# Designing a minibinder against a YokE-like PH domain protein

The target is a YokE-like PH domain-containing protein from Atopobiaceae, possibly just one domain of it: MTTSSAAGLRADVAALLRADGVHPGRAARANLAGASALLEQDDEVLLVLLGELSVFHEFVPVPERATGALLVTDRGIAAFGSTWATKLSCAGRWEDVSSLKAAGGLGGLRVDAVVSGTKMGFLEVYAGKRTDAHRRTLARICSERLGGDGER

The starting design is a 68-residue minibinder: NLIIDYIYYYLYYQQLKEDLKHEKEENKEDGGKDEKTKFSIKVKKAEIRKTEKKLDQLAKQIYEKYLN

Modelled complex:
Amino acid sequence: MTTSSAAGLRADVAALLRADGVHPGRAARANLAGASALLEQDDEVLLVLLGELSVFHEFVPVPERATGALLVTDRGIAAFGSTWATKLSCAGRWEDVSSLKAAGGLGGLRVDAVVSGTKMGFLEVYAGKRTDAHRRTLARICSERLGGDGER
Amino acid sequence: NLIIDYIYYYLYYQQLKEDLKHEKEENKEDGGKDEKTKFSIKVKKAEIRKTEKKLDQLAKQIYEKYLN
């Protein structure tokens, strides 16, 4: 458990959001907490994205979709989102991530990943000028963990 | 199967519309100034339009296969 309790966020998550000038509302804080719950205490969060999570299932032609949060850590990734009716998550350690790719989109990063055979997408909303910094950070992490093209 | 695919897209379409309704209500409560919410609304509207086109396409395929 992190020691940061002012907003109910992990200290590393709160620090990254402060650096981005992001002040998450109630729903975003709940999604960040949900994603944080998928992490171990000694994981180190390196990147925080807020946006739309999509999880794809075999033989189903549409994703499950929810507003959510994506945490990229030294040990892997954890995504969590919620609607009024459902909760959605996708998480795994780097050894279980067979693909992770990112490109710039209209308001932030678009991230596509395969985690333990499950395809997920994440569309960052309204990152503005931070989009390039987020993309560079994610590219560095992927180079270190997956190789230069984001595949194993 | 075309009918099963239609059902999946229809349910997805209904969920997107409900999510958009909720998000518009949140944006209205915030006075319409939250850029993240405004952008998210735009993204959802685009996905809804894409899904509508897919439903129309599937409906035509179902008609051609089962009603001609």

The site spans target strands carrying L50, E52, R65, T67, E124 and V125, and loops carrying V60 to P63, T83, W84, L106, G107 and Y126. Binder helix 1 runs past the target's V60 to P63 stretch, R65 and W84, while helix 2 faces the target's E52, G107 and Y126.

Nothing here is measured in a laboratory: structures and effects on binding are all model predictions. Each design makes substitutions in the best binder so far, called the template, and is compared with it.

1. What happens when Y12F and E18N are made together? In helix 1, Y12 lies against target V62, P63 and R65, and E18 rests on target W84. The design ranks worse and is set aside. F12 keeps the same partners, but N18 only grazes W84. Binder Q15 gains a hydrogen bond to the backbone of target R65, and binder E47 a salt bridge to its side chain. Losing either the hydroxyl or the acid may outweigh these gains.

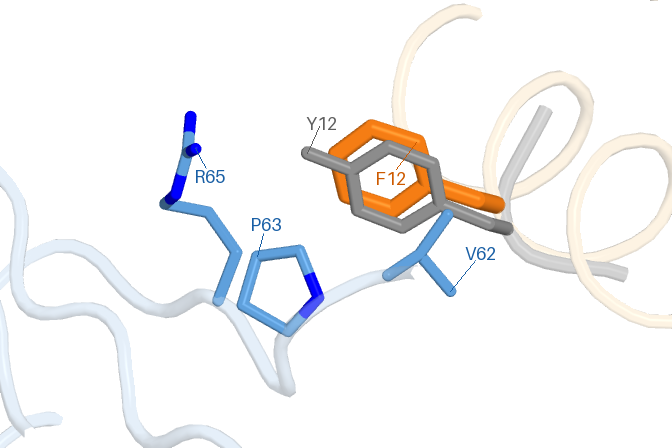
Y12F beside target V62, P63 and R65, with the old side chain gray, the new one orange and target residues blue. Here and below, any dashes link polar atoms that lie close in one sampled model; a bond that most other predictions lack is treated as absent in the text.

2. How does E18L fare, placing leucine where glutamate meets target W84? Predicted affinity is far lower, and the binder cannot be placed reliably on the target. Leucine often pairs well with tryptophan, so the result suggests that this position needs polarity or charge as well as contact.

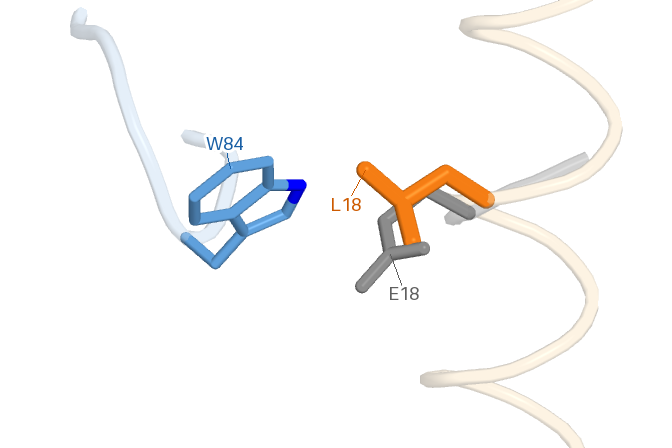
E18L next to target W84.

3. What comes of pairing E18N with E35M? E18 contacts target W84, and E35, in helix 2, contacts target Y126. The pair is inferior by the score. Both new side chains keep those partners, so the contacts do not explain the drop. Each substitution removes a negative charge, and either could be responsible.

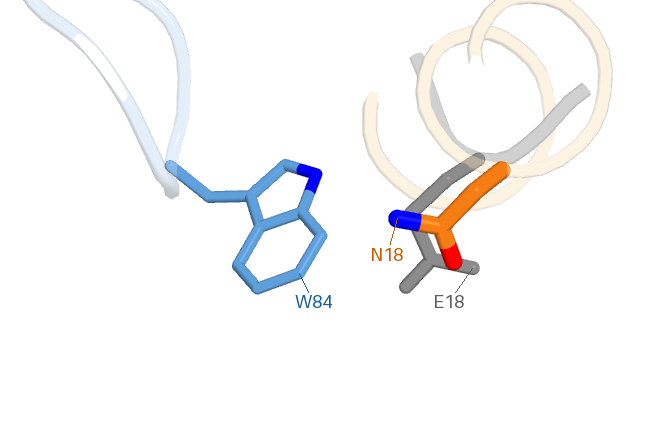
E18N alongside target W84.

4. What does Y12A do, trimming the side chain that covers target V62, P63 and R65? It is predicted to diminish binding greatly, and no dependable bound arrangement emerges. A methyl group probably cannot span the surface that the tyrosine ring covers.

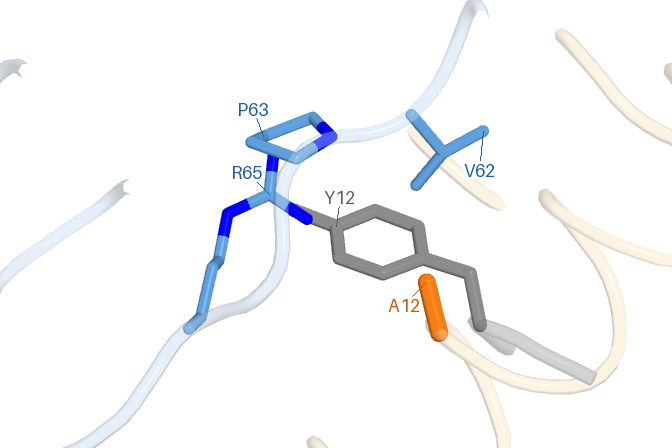
Y12A with target V62, P63 and R65.

5. In helix 2, binder E47 only brushes target R65. What follows from reversing its charge with E47K? The design ranks far worse, and its position on the target is uncertain. Repulsion between lysine and arginine is a likely cause, since charges act on each other even when side chains hardly meet.

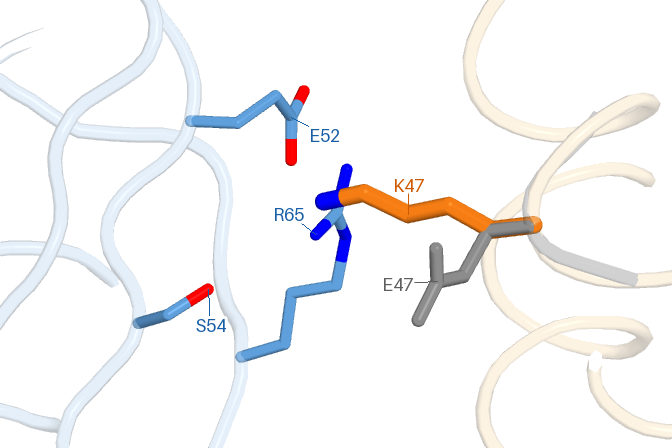
E47K overlaid on the template's pose, near target E52, S54 and R65.

6. What is the effect of F39Q, at a helix 2 ring that sits against target G107, V125 and Y126? It is expected to reduce affinity sharply, and the modelled complex is too uncertain to read contacts from. Glycine leaves the target backbone open to a flat ring, and a flexible, polar glutamine is probably a poor replacement there.

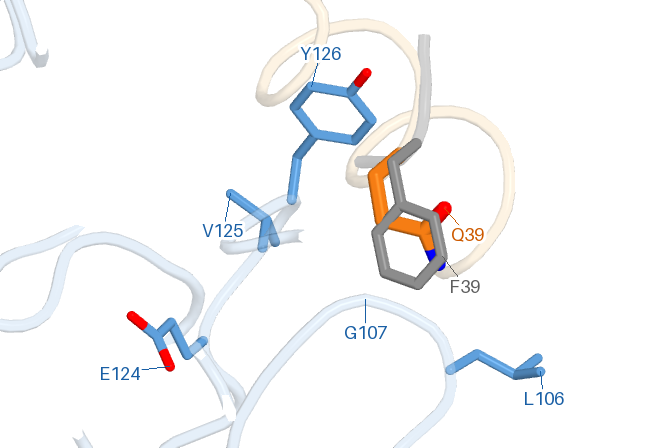
F39Q superimposed on the template's pose, among target L106, G107, E124, V125 and Y126.

7. Binder L16 and E47 each make glancing contact with target R65. How do L16F and E47S fare together? The design is far inferior by the score, with no trustworthy placement. The added ring may crowd the arginine, or removing the acid may cost an attraction; this pair cannot separate the two.

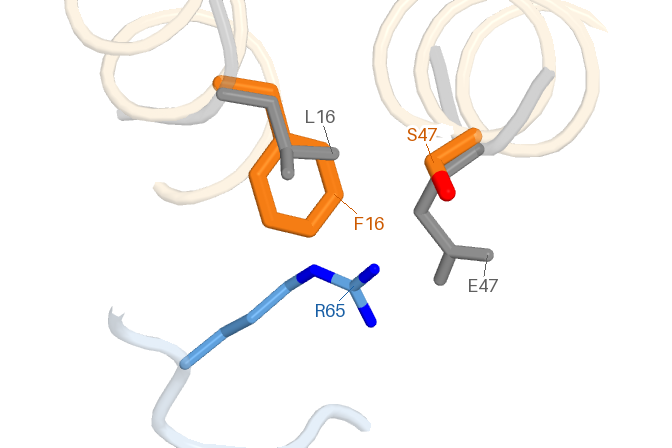
L16F and E47S overlaid on the template's pose, around target R65.

8. What does E35P change, at the glutamate that leans on target Y126? Predicted affinity is about the same, and the template stays. P35 still contacts Y126, which suggests that this contact needs no acid. The position lies near the start of helix 2, where proline is usually easier to accommodate than in mid-helix.

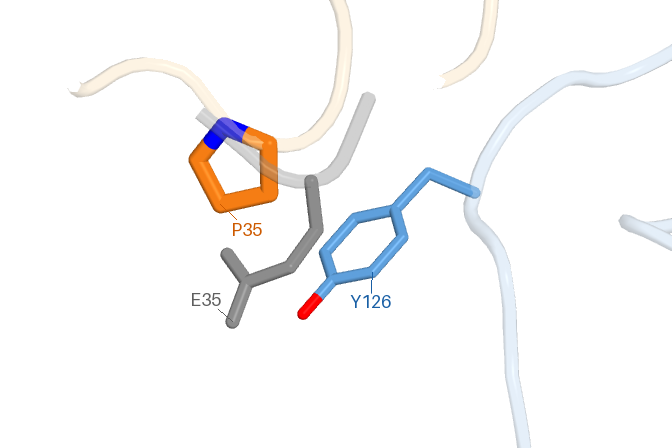
E35P beside target Y126.

9. Binder D5 lightly touches target P61, and binder E18 lies on target W84. What results from D5N with E18D? The design ranks about level, so the starting sequence remains the template. N5 stays at the fringe, while D18 keeps the W84 contact and adds a hydrogen bond to it. Taken with the leucine and asparagine designs, this hints that position 18 prefers an acid of either length.

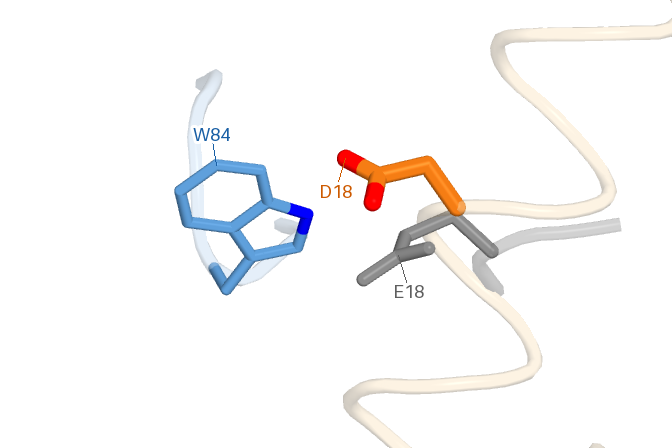
E18D next to target W84.

10. What about Q15K, at a helix 1 glutamine that skims target R65, T83 and T86? Predicted affinity is higher, and this design becomes the template. K15 donates a hydrogen bond to the backbone of R65. Lysine's reach probably lets it find a carbonyl oxygen while staying clear of the arginine's charged tip.

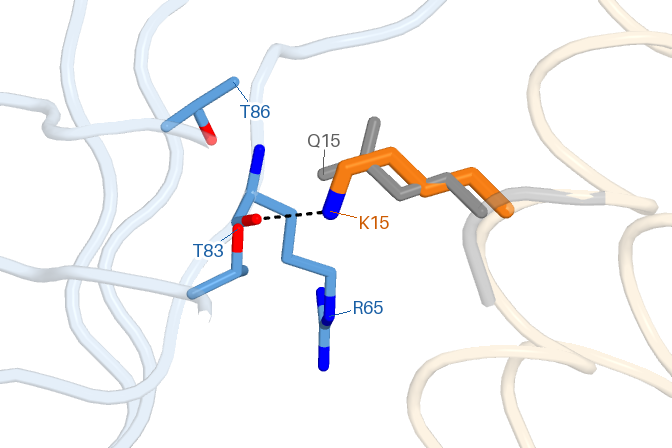
Q15K with target R65, T83 and T86.

11. With K15 in place, how do L16K and F39I perform? L16 is marginally in contact with target R65, and F39 lies over target G107 and V125. The design ranks far worse and yields no reliable complex. K16 may repel R65, and branched isoleucine may fit poorly where a flat ring sat, but neither effect is isolated.

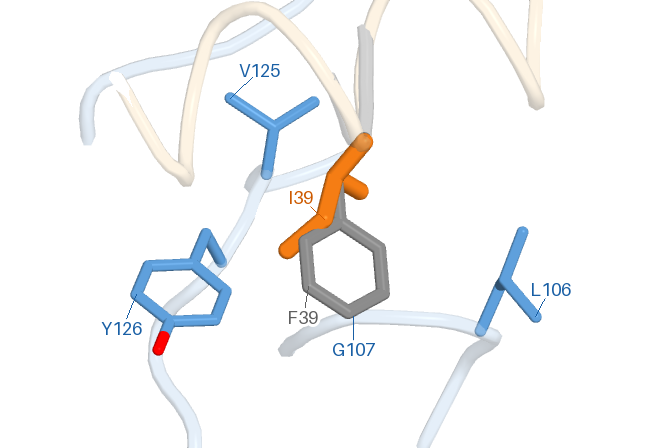
F39I laid over the template's pose, with target L106, G107, V125 and Y126.

12. What happens with Y12H and F39V? Y12 covers target V62, P63 and R65, and F39 covers target G107 and V125. Predicted affinity is much lower, and the binding geometry is unresolved. Each helix trades a large aromatic side chain for a smaller one, so packing may suffer at either or both.

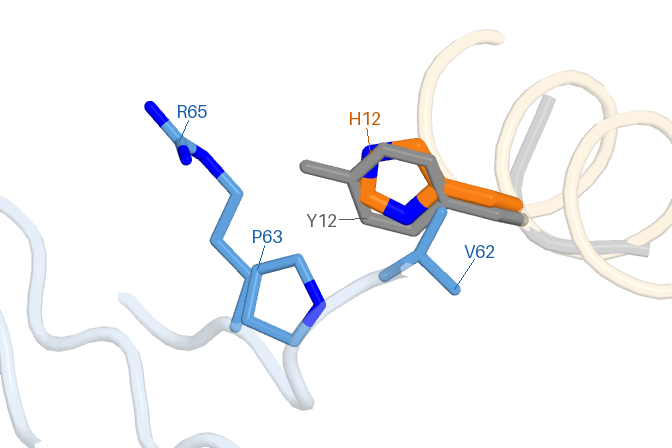
Y12H near target V62, P63 and R65.

13. How does Y12I alone affect the design, setting isoleucine where tyrosine meets target V62, P63 and R65? It is expected to reduce affinity greatly, and the binder has no well-defined placement. Together with Y12A, this suggests that being hydrophobic is not enough here, and that the ring's shape and reach matter.

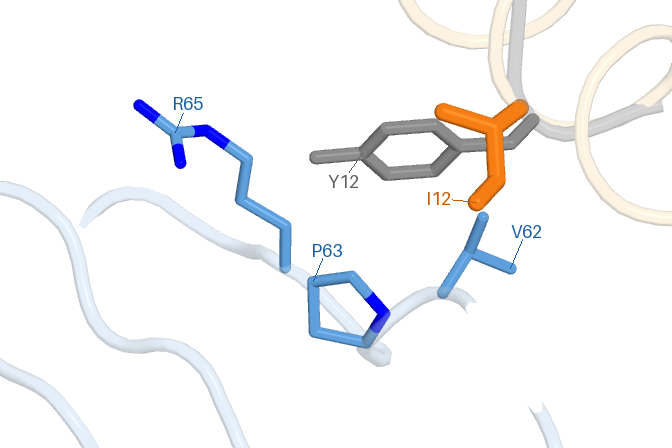
Y12I superimposed on the template's pose, by target V62, P63 and R65.

14. Binder L16 grazes target R65, and binder V43, in helix 2, contacts target L123. What do L16F and V43F bring? The result is far inferior by the score. F16 presses on R65, F43 meets target E52 and R65, and binder E47 loses its contact with R65. The rings may be crowding charged residues and displacing a more suitable partner, though their separate effects are unknown.

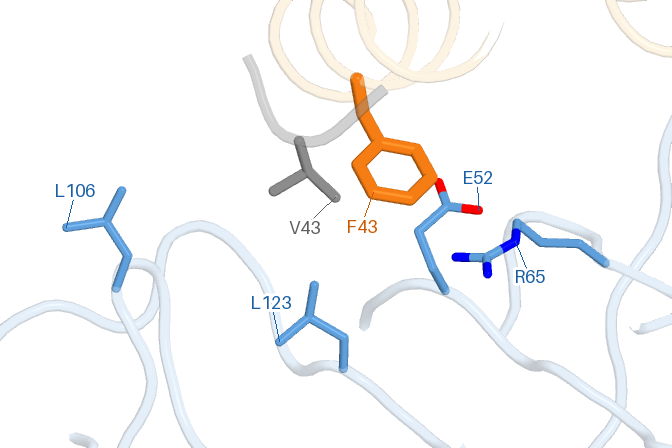
V43F among target E52, R65, L106 and L123.

15. What is the effect of K44T, at the helix 2 lysine that forms a salt bridge with target E52? It ranks worse, so K44 stays. T44 hydrogen-bonds to target R65 and binder L16 settles against that arginine, but the salt bridge is gone, as is the bond from binder K15 to the R65 backbone. In this template, the losses appear to outweigh the gains.

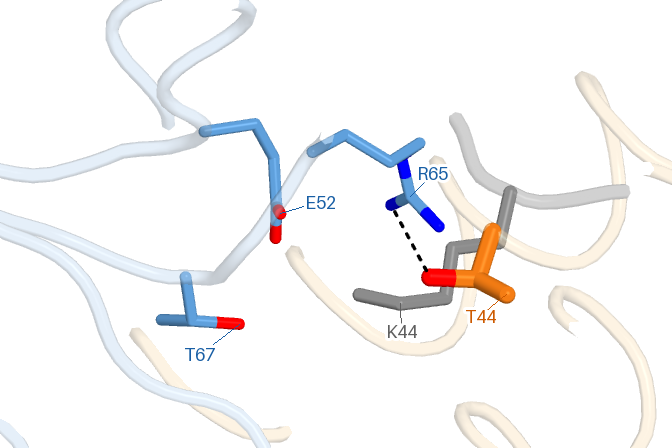
K44T with target E52, R65 and T67.

16. How do K36L and S40A fare together in helix 2? K36 hydrogen-bonds to the backbone of target V125, contacts target Y126 and sits near the positive target R130, while S40 hydrogen-bonds to target E52. The pair is predicted to boost binding, and both join K15 in the new template. L36 nestles against target L50, T67 and Y126, and A40 rests on E52. Binder F39 gains contact with target E124, and binder V43 with E52. Meanwhile binder K44 comes near the like charge of target R65, and K15 loses its backbone bond. Nonpolar packing and relief of the R130 repulsion may repay the lost hydrogen bonds, but neither substitution can be credited alone.

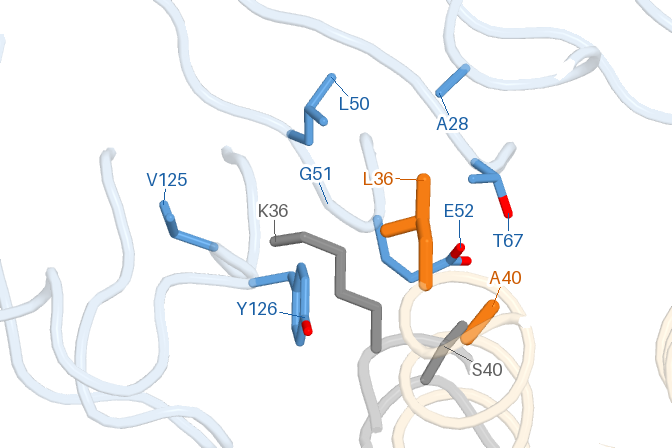
K36L and S40A amid target A28, L50, G51, E52, T67, V125 and Y126.

17. What follows from Y12Q with L36E? Y12 lies on target V62, P63 and R65, and L36 on target L50, T67 and Y126. Predicted affinity is far lower, and the binder shifts on the target. Q12 keeps V62 and hydrogen-bonds to the P63 backbone, while E36 contacts target A28 instead of leucine's partners. Binder E18 and D19 lose their hold on target W84, and binder E35 leaves Y126. The missing ring, a charge in a largely nonpolar patch, or both could drive the shift.

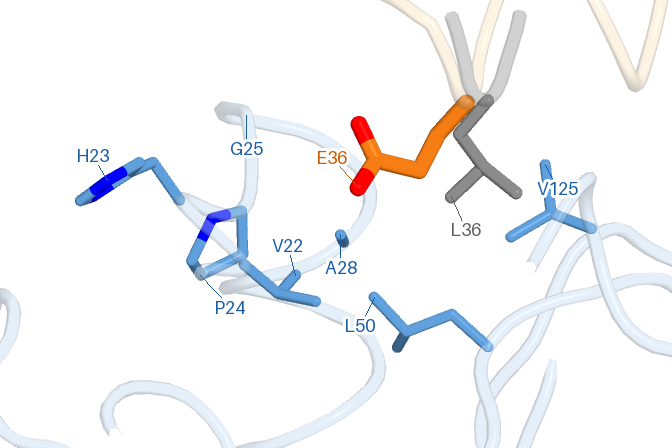
L36E with target V22 to G25, A28, L50 and V125.

18. What does K44T do in the template that carries L36 and A40? Here K44 bridges to target E52 but also lies near the positive target R65. The design ranks about the same, and the template is kept. T44 again hydrogen-bonds to R65, binder L16 contacts it, and binder D19 forms a salt bridge with it. Binder E23 no longer sits near the like charge of E52, L36 exchanges target Y126 for target A28, and binder F39 loses target G107. Eased repulsion and the new bridge may offset the lost one, which would explain why this substitution costs less than in design 15.

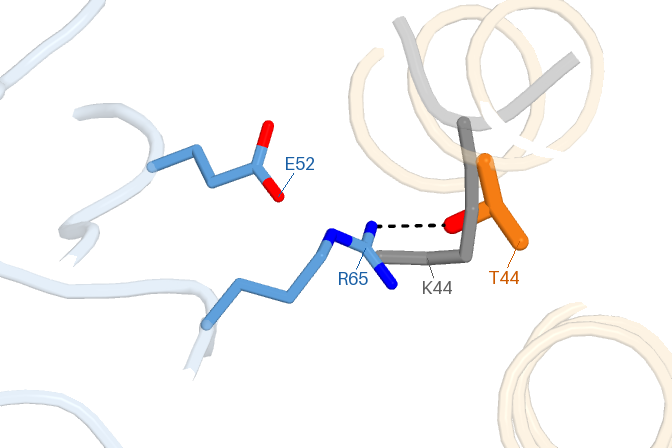
K44T beside target E52 and R65.

The best design overall is design 16, which carries Q15K, K36L and S40A and ranks far better than the start: NLIIDYIYYYLYYQKLKEDLKHEKEENKEDGGKDELTKFAIKVKKAEIRKTEKKLDQLAKQIYEKYLN

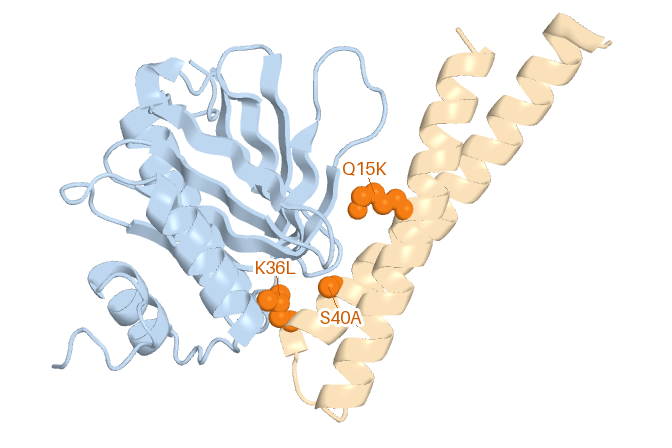
The whole final complex, with the target pale blue, the binder pale orange and the side chains changed by Q15K, K36L and S40A as orange spheres.

In this confidently modelled interface, the predictions favor an aromatic anchor on each binder helix: Y12 against target V62, P63 and R65, and F39 against target G107 and E124 to Y126. Binder Y8 and Y9 extend the packing over target V60 to V62, though neither is varied here. Along helix 1, the predictions also favor an acid at position 18, beside target W84, and lysine at 15, although its hydrogen bond does not persist in the final model. Along helix 2, they favor leucine at 36, facing target L50, T67 and Y126, together with alanine at 40. Glutamate suits position 47, near target R65. Position 35 tolerates proline, and position 44 accepts threonine in place of lysine once L36 and A40 are present.

The predictions argue against small or nonaromatic side chains at binder positions 12 and 39, leucine at 18 and a positive charge at 47. On the evidence of paired substitutions only, they also discourage bulky rings at 16 and 43, lysine at 16 and an acid at 36.